Engineer: The site on this putative pyridoxamine 5'-phosphate oxidase from Donghicola mixes exposed helical leucines with aspartates and arginines. How does a binder cover nonpolar surface without stranding the charges beside it? The starting point is a 63-residue minibinder.

Target: MSEATHVSLSALLDLGWGRLLAGAQSRDAAARHPTLATFGLSGWPEMRSVVLRGVNPDAGTLEVHTDVASEKVSELREAPNAGLHVWDPSASLQIRLRGKMKERPRKELPPIWEAVPDQARKVYGGHPYPGYAIQSPYDHTDDPQLDRFAVLKFEVAEIELLLIEADKHKRALYRRVNGFAGQWLAP

Starting binder: SGSADDIKNPKLRKVAKKFVKDAKKKKKLMTKYTAKVDGENYVIYISPSGMVFVFKQDDDDDD

Co-folded model of the target and the binder:
């Protein structure tokens, strides 16, 4: 094994953060639309794609925007433990995040809302509320409102990375409690 | 992702190499830089080990 092919725990973590940053910076990035897993109110696991809007590696946090009336917000209010999942085919990397996802305080939202382009605001104010039954796919209207806008902040407790390689896959787990130092796992 | 040497645009590569030298002095997991090259705005993140992530800014982007 040459030094050129060796990846360290810290380099693999840097790659993981870099792919997440791509999600916040580019709409074409694999991490733009991670899957958010929540505890369903009826006891089922619930999953949906969300749009990744912010990543702060030094703080270990991510942010997404959503409609406050959505089922995911109700679910997270009852049980804030959540998962985020990304498959990034261009990096051959699976990213699994575990942490708590909570609403930012409403008093912090006006400047964030003002920065959202008008076209993007349309998804924060649908009628009827997201998930309600309708008779045709066109039986809904948009009324974008700050009161419907929510910013969810995800505080990462664990990062698990699986790097797919031709010879040996590499799997590592990083925990906030020890500063994301990392440890190798069997793939 | 990768090293600054993998950047195809020579002007951007030169700027990124300067940022890599600066980023290695920082106590940050990722250091953010901005640059304007050939009329395009870029955001560049660099790890302490010199790993480079380059994003072209698109101000009228989606979502």
């Amino acid at each position: 094994m040459s030094e050129a092919t060796h990846v360290s725990l810290s380099a693999l973590l840097d790659l993981g953060w870099g792919r997440l940053l791509a999600g916040a910076q580019s709409r074409d990035a694999a991490a733009r639309h991670p899957t958010l897993a929540t505890f369903g109110l009826s006891g089922w696991p619930e999953m949906r794609s969300v749009v990744l809007r912010g990543v702060n590696p030094d703080a270990g946090t991510l942010e997404v925007h959503t409609d406050v009336a959505s089922e995911k917000v109700s679910e997270l209010r009852e049980a804030p433990n959540a998962g985020l999942h990304v498959w990034d085919p261009s990096a051959s990397l699976q990213i699994r995040l575990r942490g708590k996802m909570k609403e930012r305080p409403r008093k912090e939202l006006p400047p964030i809302w003002e920065a959202v382009p008008d076209q993007a605001r349309k998804v924060y104010g649908g009628h009827p509320y997201p998930g309600y039954a309708i008779q045709s796919p066109y039986d809904h209207t948009d009324d974008p409102q700050l009161d419907r806008f929510a910013v969810l902040k995800f505080e990462v407790a664990e990062i698990e990375l699986l790097l797919i390689e031709a010879d040996k896959h590499k799997r590592a787990l990083y925990r906030r409690v020890n500063g994301f130092a990392g440890q190798w796992l069997a793939p | 992702s990768g090293s600054a040497d993998d950047i195809k645009n020579p002007k951007l590569r030169k700027v990124a190499k300067k940022f890599v030298k600066d980023a290695k002095k920082k106590k940050k997991l990722m250091t953010k830089y901005t640059a304007k090259v050939d009329g395009e705005n870029y955001v560049i993140y660099i790890s302490p080990s010199g790993m480079v992530f380059v994003f072209k800014q698109d101000d009228d982007d989606d979502d």

Analyst: We can compare each variant with the template, the best design so far. All structures and outcomes here are computed predictions about the interface, not measurements.

Engineer: Binder loop residues Ser3 and Asp58 have no steady target contact. Does Ser3Thr+Asp58Lys enhance binding?

Analyst: No, predicted binding is essentially unaltered, so the template stays. Neither replacement engages the target, which may be why even a charge reversal goes unnoticed.

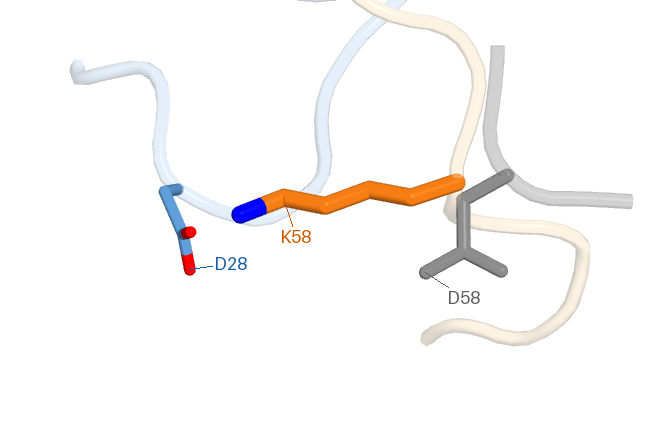
Binder Asp58Lys with target Asp28, showing the old side chain in gray, the new in orange and the target in blue. Each close-up shows one of several predicted models, with close polar atoms joined by dashes; the description keeps to bonds found in a majority of the models.

Engineer: On the binder's strands, Val43 grazes target Gln25, and Phe53 lies against target Leu15 and Gly18. Rate Val43Asn+Phe53Tyr.

Analyst: Harmful, most likely, with no reliable bound arrangement predicted. Glycine lets a ring approach a helix closely, so an added hydroxyl may lack room or a partner. The polar asparagine could also contribute.

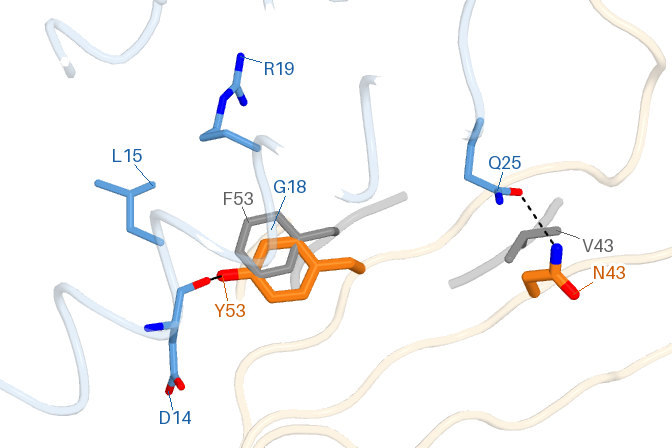
Binder Val43Asn+Phe53Tyr with target Leu15, Gly18 and Gln25.

Engineer: Binder Tyr45, on the second strand, covers target Leu21 and Gln25, while loop residue Pro48 brushes target Asp14. Is binding lower or higher after Tyr45Glu+Pro48Tyr?

Analyst: Lower, by prediction, and the binder's placement is uncertain. A carboxylate is plausibly a poor cover for leucine, though its effect cannot be separated from the loop change.

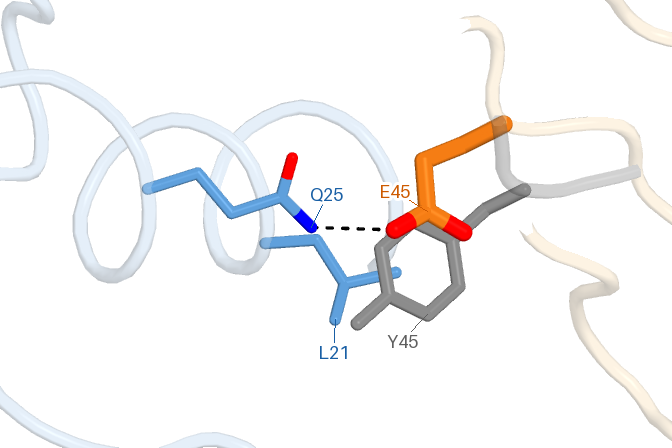
Binder Tyr45Glu with target Leu21 and Gln25.

Engineer: Binder Tyr45 and Phe53 rest on the target helix. In the binder's tail, Asp63 pairs with target Arg32, touches target Val51 and makes a backbone hydrogen bond to target Arg53. Should I expect Tyr45Ser+Phe53Tyr+Asp63Glu to leave binding intact, or change it?

Analyst: Expect a change for the worse. No dependable contacts emerge. Glutamate keeps the tail's charge, so I suspect the strand mutations, particularly trading a broad ring for a small serine.

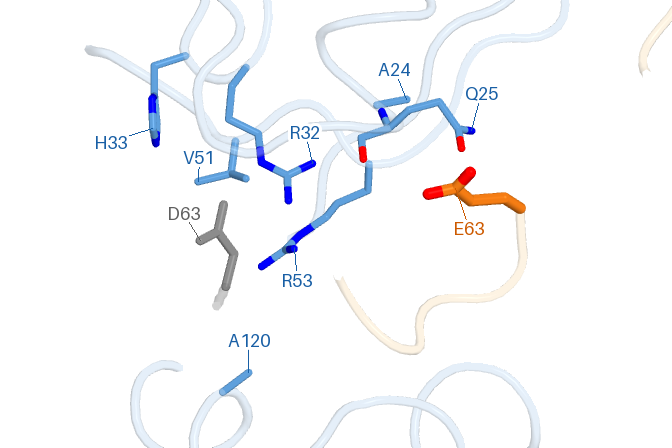
Binder Asp63Glu, overlaid on the template's pose, with target Arg32, Val51 and Arg53.

Engineer: Binder Leu29 touches target Pro57, and its backbone bonds to target Asp58. Binder Met30, on the first strand, nestles among target Asp14, Trp17, Leu21 and Pro57. Does Leu29Phe+Met30Val enhance binding?

Analyst: No, it reduces predicted binding and leaves the docking unresolved. Short, branched valine probably cannot reach where methionine does, although the bulkier neighbor may also interfere.

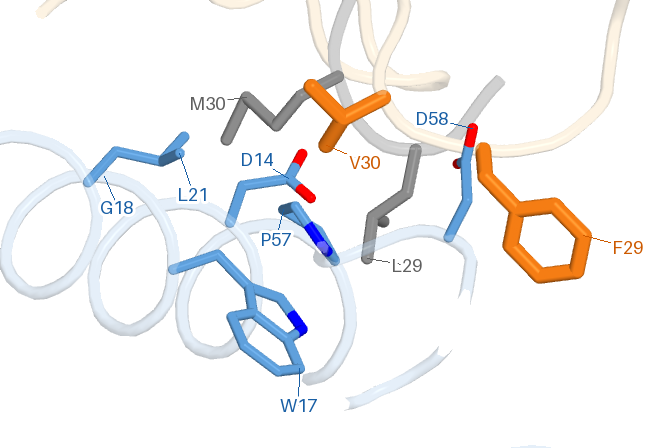
Binder Leu29Phe+Met30Val with target Trp17, Leu21, Pro57 and Asp58.

Engineer: Binder loop residues Ser3 and Asp6 and helix residue Lys18 make no lasting target contact. Rate Ser3Thr+Asp6Ser+Lys18Ala.

Analyst: Neutral, most likely. The replacements also stay off the modelled interface, consistent with their lack of effect. The starting design remains the template.

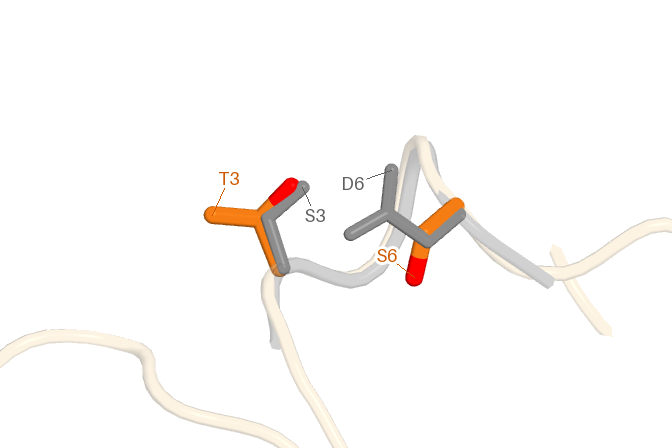
Binder Ser3Thr+Asp6Ser, with no target residue close enough to draw.

Engineer: Return to binder Tyr45 and Phe53 on the target helix, and binder Asp63 beside target Arg32. Is binding lower or higher after Tyr45Phe+Phe53Ile+Asp63Glu?

Analyst: Lower in the prediction, which yields no trustworthy complex. Both strand replacements are hydrophobic, so greasiness alone seems insufficient. The flat ring at binder position 53 or the hydroxyl at 45 may matter, and the tail mutation cannot be excluded.

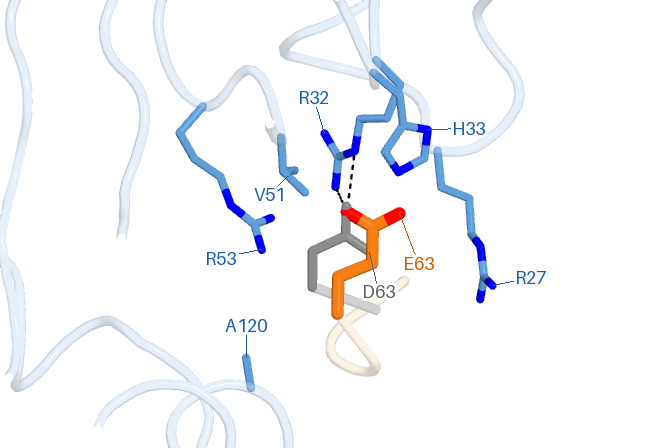
Binder Asp63Glu with target Arg27, Arg32 and Arg53.

Engineer: Binder Met30 sits against target Trp17 and Leu21, while binder Asp61 touches target Arg27 and forms a salt bridge with target Arg32. Should I expect Met30Arg+Asp61Leu to leave binding intact, or change it?

Analyst: Change it, for the worse, with no clear binding mode predicted. Arginine has the length for that largely nonpolar spot, but burying its charge would be costly. Losing the tail's charge pair might add to that.

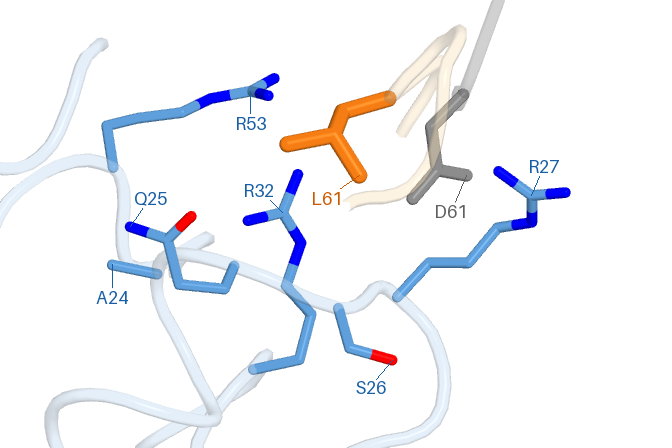
Binder Asp61Leu with target Arg27, Arg32 and Arg53.

Engineer: Binder Asp61 and Asp63 both form salt bridges with target Arg32. Does Asp61Gly+Asp63Leu enhance binding?

Analyst: No, computed binding is about the same, and the template stays. Binder Gly61 skims target Pro117, and binder Leu63 leans on target Ala120. Those salt bridges appear dispensable, perhaps because water competes for exposed charges or the new packing compensates.

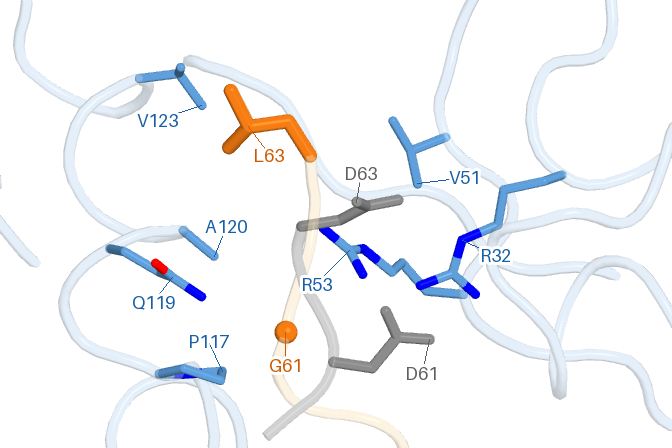
Binder Asp61Gly+Asp63Leu with target Arg32, Pro117 and Ala120.

Engineer: Binder loop residue Lys28 lies against target Asp58, and binder Tyr45 against target Leu21 and Gln25. Rate Lys28Arg+Tyr45Met.

Analyst: Harmful, most likely, and the prediction cannot place the binder reliably. Flexible methionine may be a poor substitute for tyrosine's flat face. That fits the other losses involving binder Tyr45, though none changes it alone.

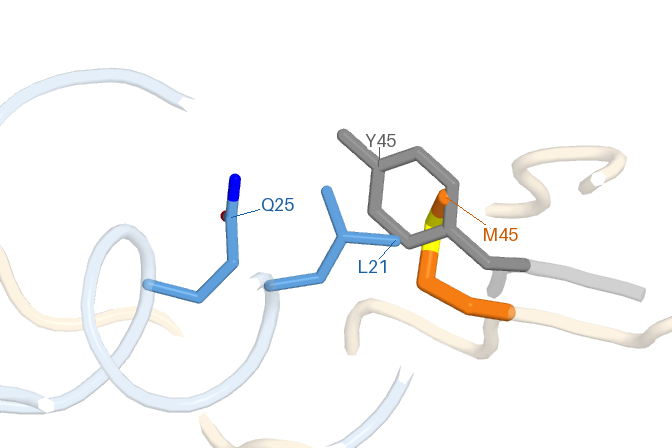
Binder Tyr45Met with target Leu21 and Gln25.

Engineer: Near the binder's ends, Gly2 has no steady contact and Asp62 pairs with target Arg32. Is binding lower or higher after Gly2Asn+Asp62Asn?

Analyst: Higher, as modelled, and this becomes the template. Binder Asn2 just reaches target Leu15, binder Asn62 meets target Gln119, and binder Asp60 gains a backbone hydrogen bond to target Arg27. Less crowded negative charge may let the tail settle differently, but either mutation could be responsible.

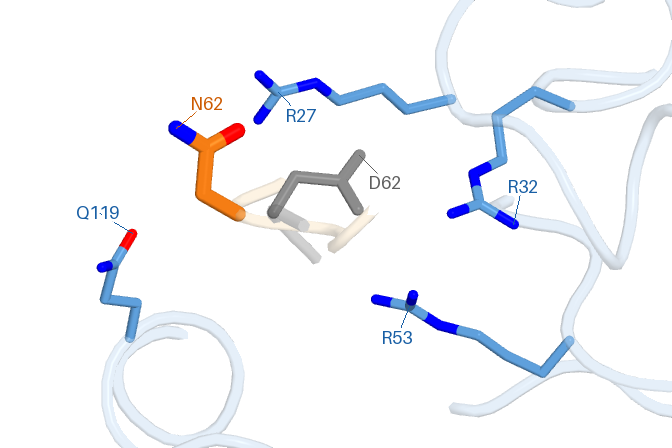
Binder Asp62Asn with target Arg27, Arg32 and Gln119.

Engineer: Binder Ile7, in a loop, and Lys17, in the helix, lack steady target contacts, while Pro48 grazes target Asp14. Should I expect Ile7Val+Lys17Arg+Pro48Arg to leave binding intact, or change it?

Analyst: Expect a large change for the better, and all three carry forward. None of the new residues holds onto the target. Binder Met30 gains a backbone hydrogen bond to target Asp58, while binder Asp60 loses its bond to target Arg27. These contacts do not explain so large a gain.

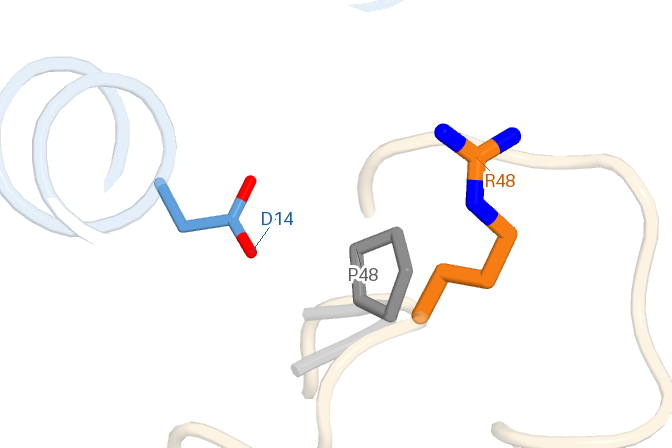
Binder Pro48Arg with target Asp14.

Engineer: Binder Lys28 now only brushes target Asp58. Binder Met51, on the third strand, covers target Ala11, Asp14 and Leu15. Does Lys28Arg+Met51Trp enhance binding?

Analyst: No, it greatly reduces predicted binding, despite new salt bridges from binder Arg28 to target Asp58 and from binder Asp61 to target Arg32 and Arg53. Binder Trp51 keeps target Ala11 and Leu15 but loses Asp14, and binder Met30 loses its backbone bond. The bulkier residues may unseat the sheet in a way that charge pairs cannot repay.

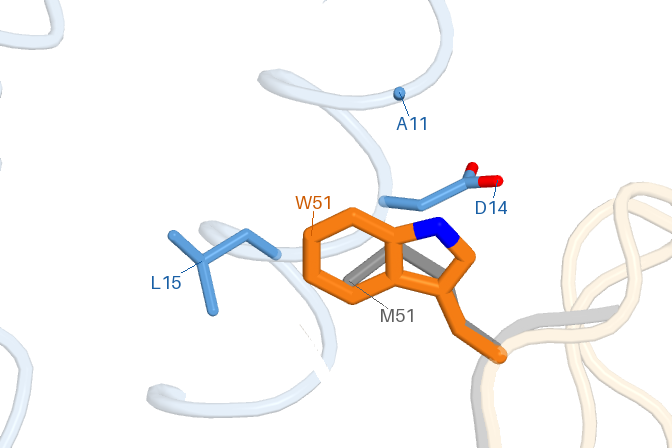
Binder Met51Trp with target Ala11, Asp14 and Leu15.

Engineer: Binder Asp6 and Lys18 still have no regular partner on the target. Rate Asp6Ser+Lys18Ala on this template.

Analyst: Neutral, most likely, so neither is kept. Their replacements make no steady modelled contact either, again suggesting that these charges matter little to the interface.

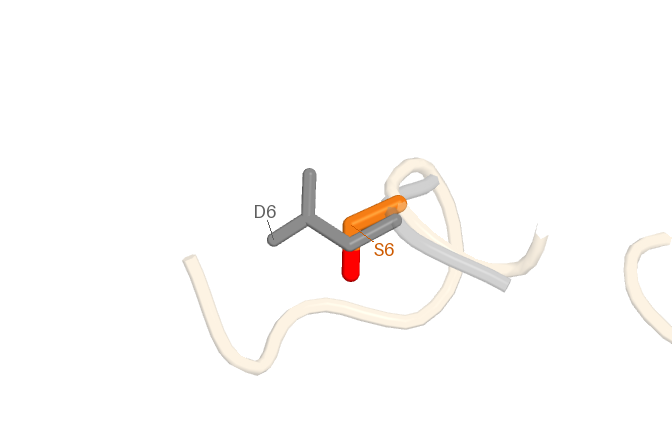
Binder Asp6Ser, with no target residue within drawing range.

Engineer: Binder Met51 and Phe53 together cover target Ala11, Asp14, Leu15 and Gly18. Is binding lower or higher after Met51Ile+Phe53Tyr?

Analyst: Much lower, by prediction, with no credible docked geometry. Isoleucine's branching and tyrosine's hydroxyl could each spoil a close fit to the helix. Every variant containing Phe53Tyr has lost ground, though always alongside other mutations.

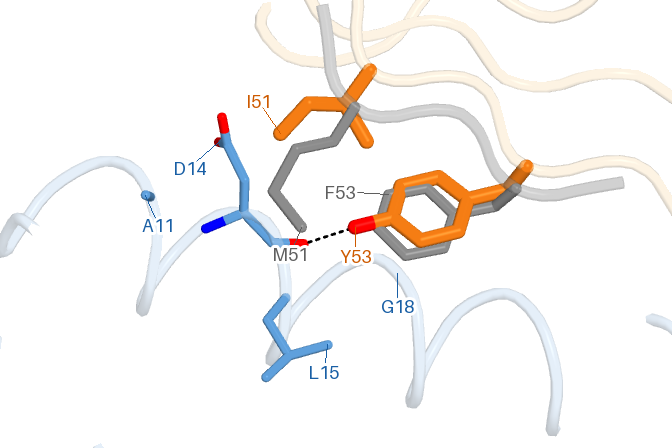
Binder Met51Ile+Phe53Tyr with target Ala11, Asp14, Leu15 and Gly18.

Engineer: In the binder's loops, Ser49 hydrogen-bonds to target Asp14, while binder Lys26 and Asp58 have no stable contact. Should I expect Lys26Ser+Ser49Gly+Asp58Lys to leave binding intact, or change it?

Analyst: Change it, for the better, according to the prediction, making this the template. Binder Gly49 merely grazes target Asp14, and binder Ser26 and Lys58 remain unengaged, so the contacts offer no explanation. Glycine might ease the turn between strands, but its effect is not isolated.

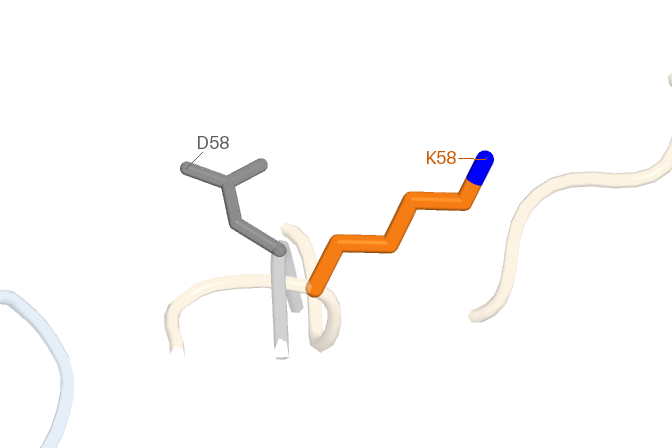
Binder Asp58Lys, with no target residue near enough to show.

Engineer: Binder Met30 now touches target Trp17, Leu21 and Pro57, with a backbone bond to target Asp58. Binder Met51 rests on target Asp14 and Leu15, and binder Asn62 skims target Arg27, Pro117 and Ala120. Does Met30Phe+Met51Arg+Asn62Asp enhance binding?

Analyst: No, it reduces computed binding. Binder Phe30 keeps the packing partners and adds target Asp14, but lacks the backbone bond. Binder Arg51 meets target Ala11 and Asp14 while leaving Leu15, and binder Asp62 touches target Arg53. The lost bond and lost leucine contact are plausible costs.

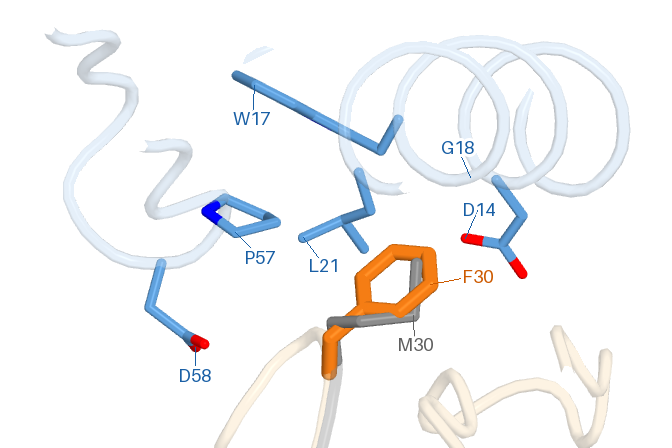
Binder Met30Phe with target Trp17, Leu21, Pro57 and Asp58.

Engineer: Binder Phe19, in the helix, and Asp59, in the tail, make no persistent target contact. Rate Phe19Met+Asp59Pro.

Analyst: Beneficial, most likely, and both are kept. Neither engages the target, but the modelled tail contacts shift. Binder Lys58 pairs with target Asp28, binder Asp60 rests on target Arg27, and binder Asp61 makes a backbone bond to target Arg32. Binder Asp63 loses salt bridges to target Arg32 and Arg53. Proline may steer the tail by restricting its backbone, though the helix mutation could contribute.

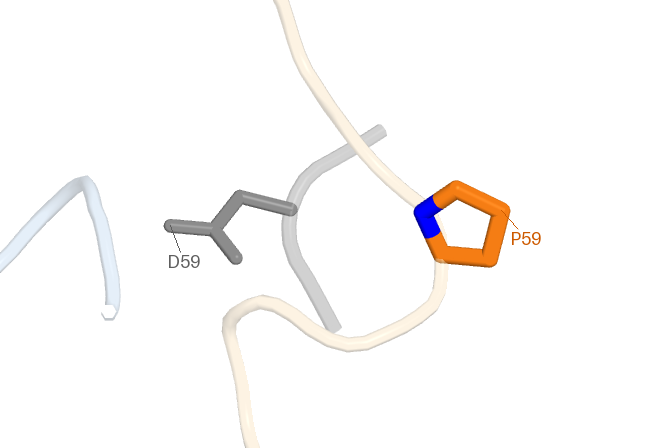
Binder Asp59Pro, with the old binder overlaid on the new pose and no target residue close enough to draw.

Engineer: Which design is best overall?

Analyst: This last template, which has a confidently modelled interface and far better predicted binding than the start. It carries Gly2Asn+Ile7Val+Lys17Arg+Phe19Met+Lys26Ser+Pro48Arg+Ser49Gly+Asp58Lys+Asp59Pro+Asp62Asn.

Final binder: SNSADDVKNPKLRKVARKMVKDAKKSKKLMTKYTAKVDGENYVIYISRGGMVFVFKQKPDDND

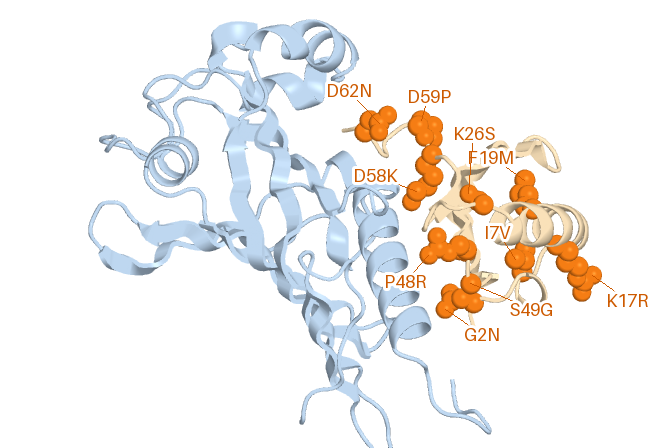
The final complex, with the target in pale blue, the binder in pale orange and side chains that differ from the start as orange spheres.

Engineer: What does this target want from a binder?

Analyst: The predictions favor a closely fitted sheet of flexible methionines and flat aromatic rings. Binder Met30 reaches target Trp17, Leu21 and Pro57, binder Met51 covers target Ala11 and Leu15, and binder Phe53 lies over target Leu15 and Gly18. Binder Tyr45 and Phe55 cover target Leu21 and Gln25.

Polar contacts border that patch. Binder Ser47 hydrogen-bonds to target Asp14, binder Tyr45 to target Gln25, and the backbone of binder Leu29 and Met30 to target Asp58. Binder Lys58 pairs with target Asp28, and the acidic tail meets target Arg27, Arg32 and Arg53, often through its backbone.

The predictions discourage shrinking, enlarging or charging binder positions 30, 45, 51 and 53, although that evidence comes from combined mutations. Extra salt bridges alone are a poor guide. The favored designs preserve the sheet's contact face and vary the loops, tail and helix around it.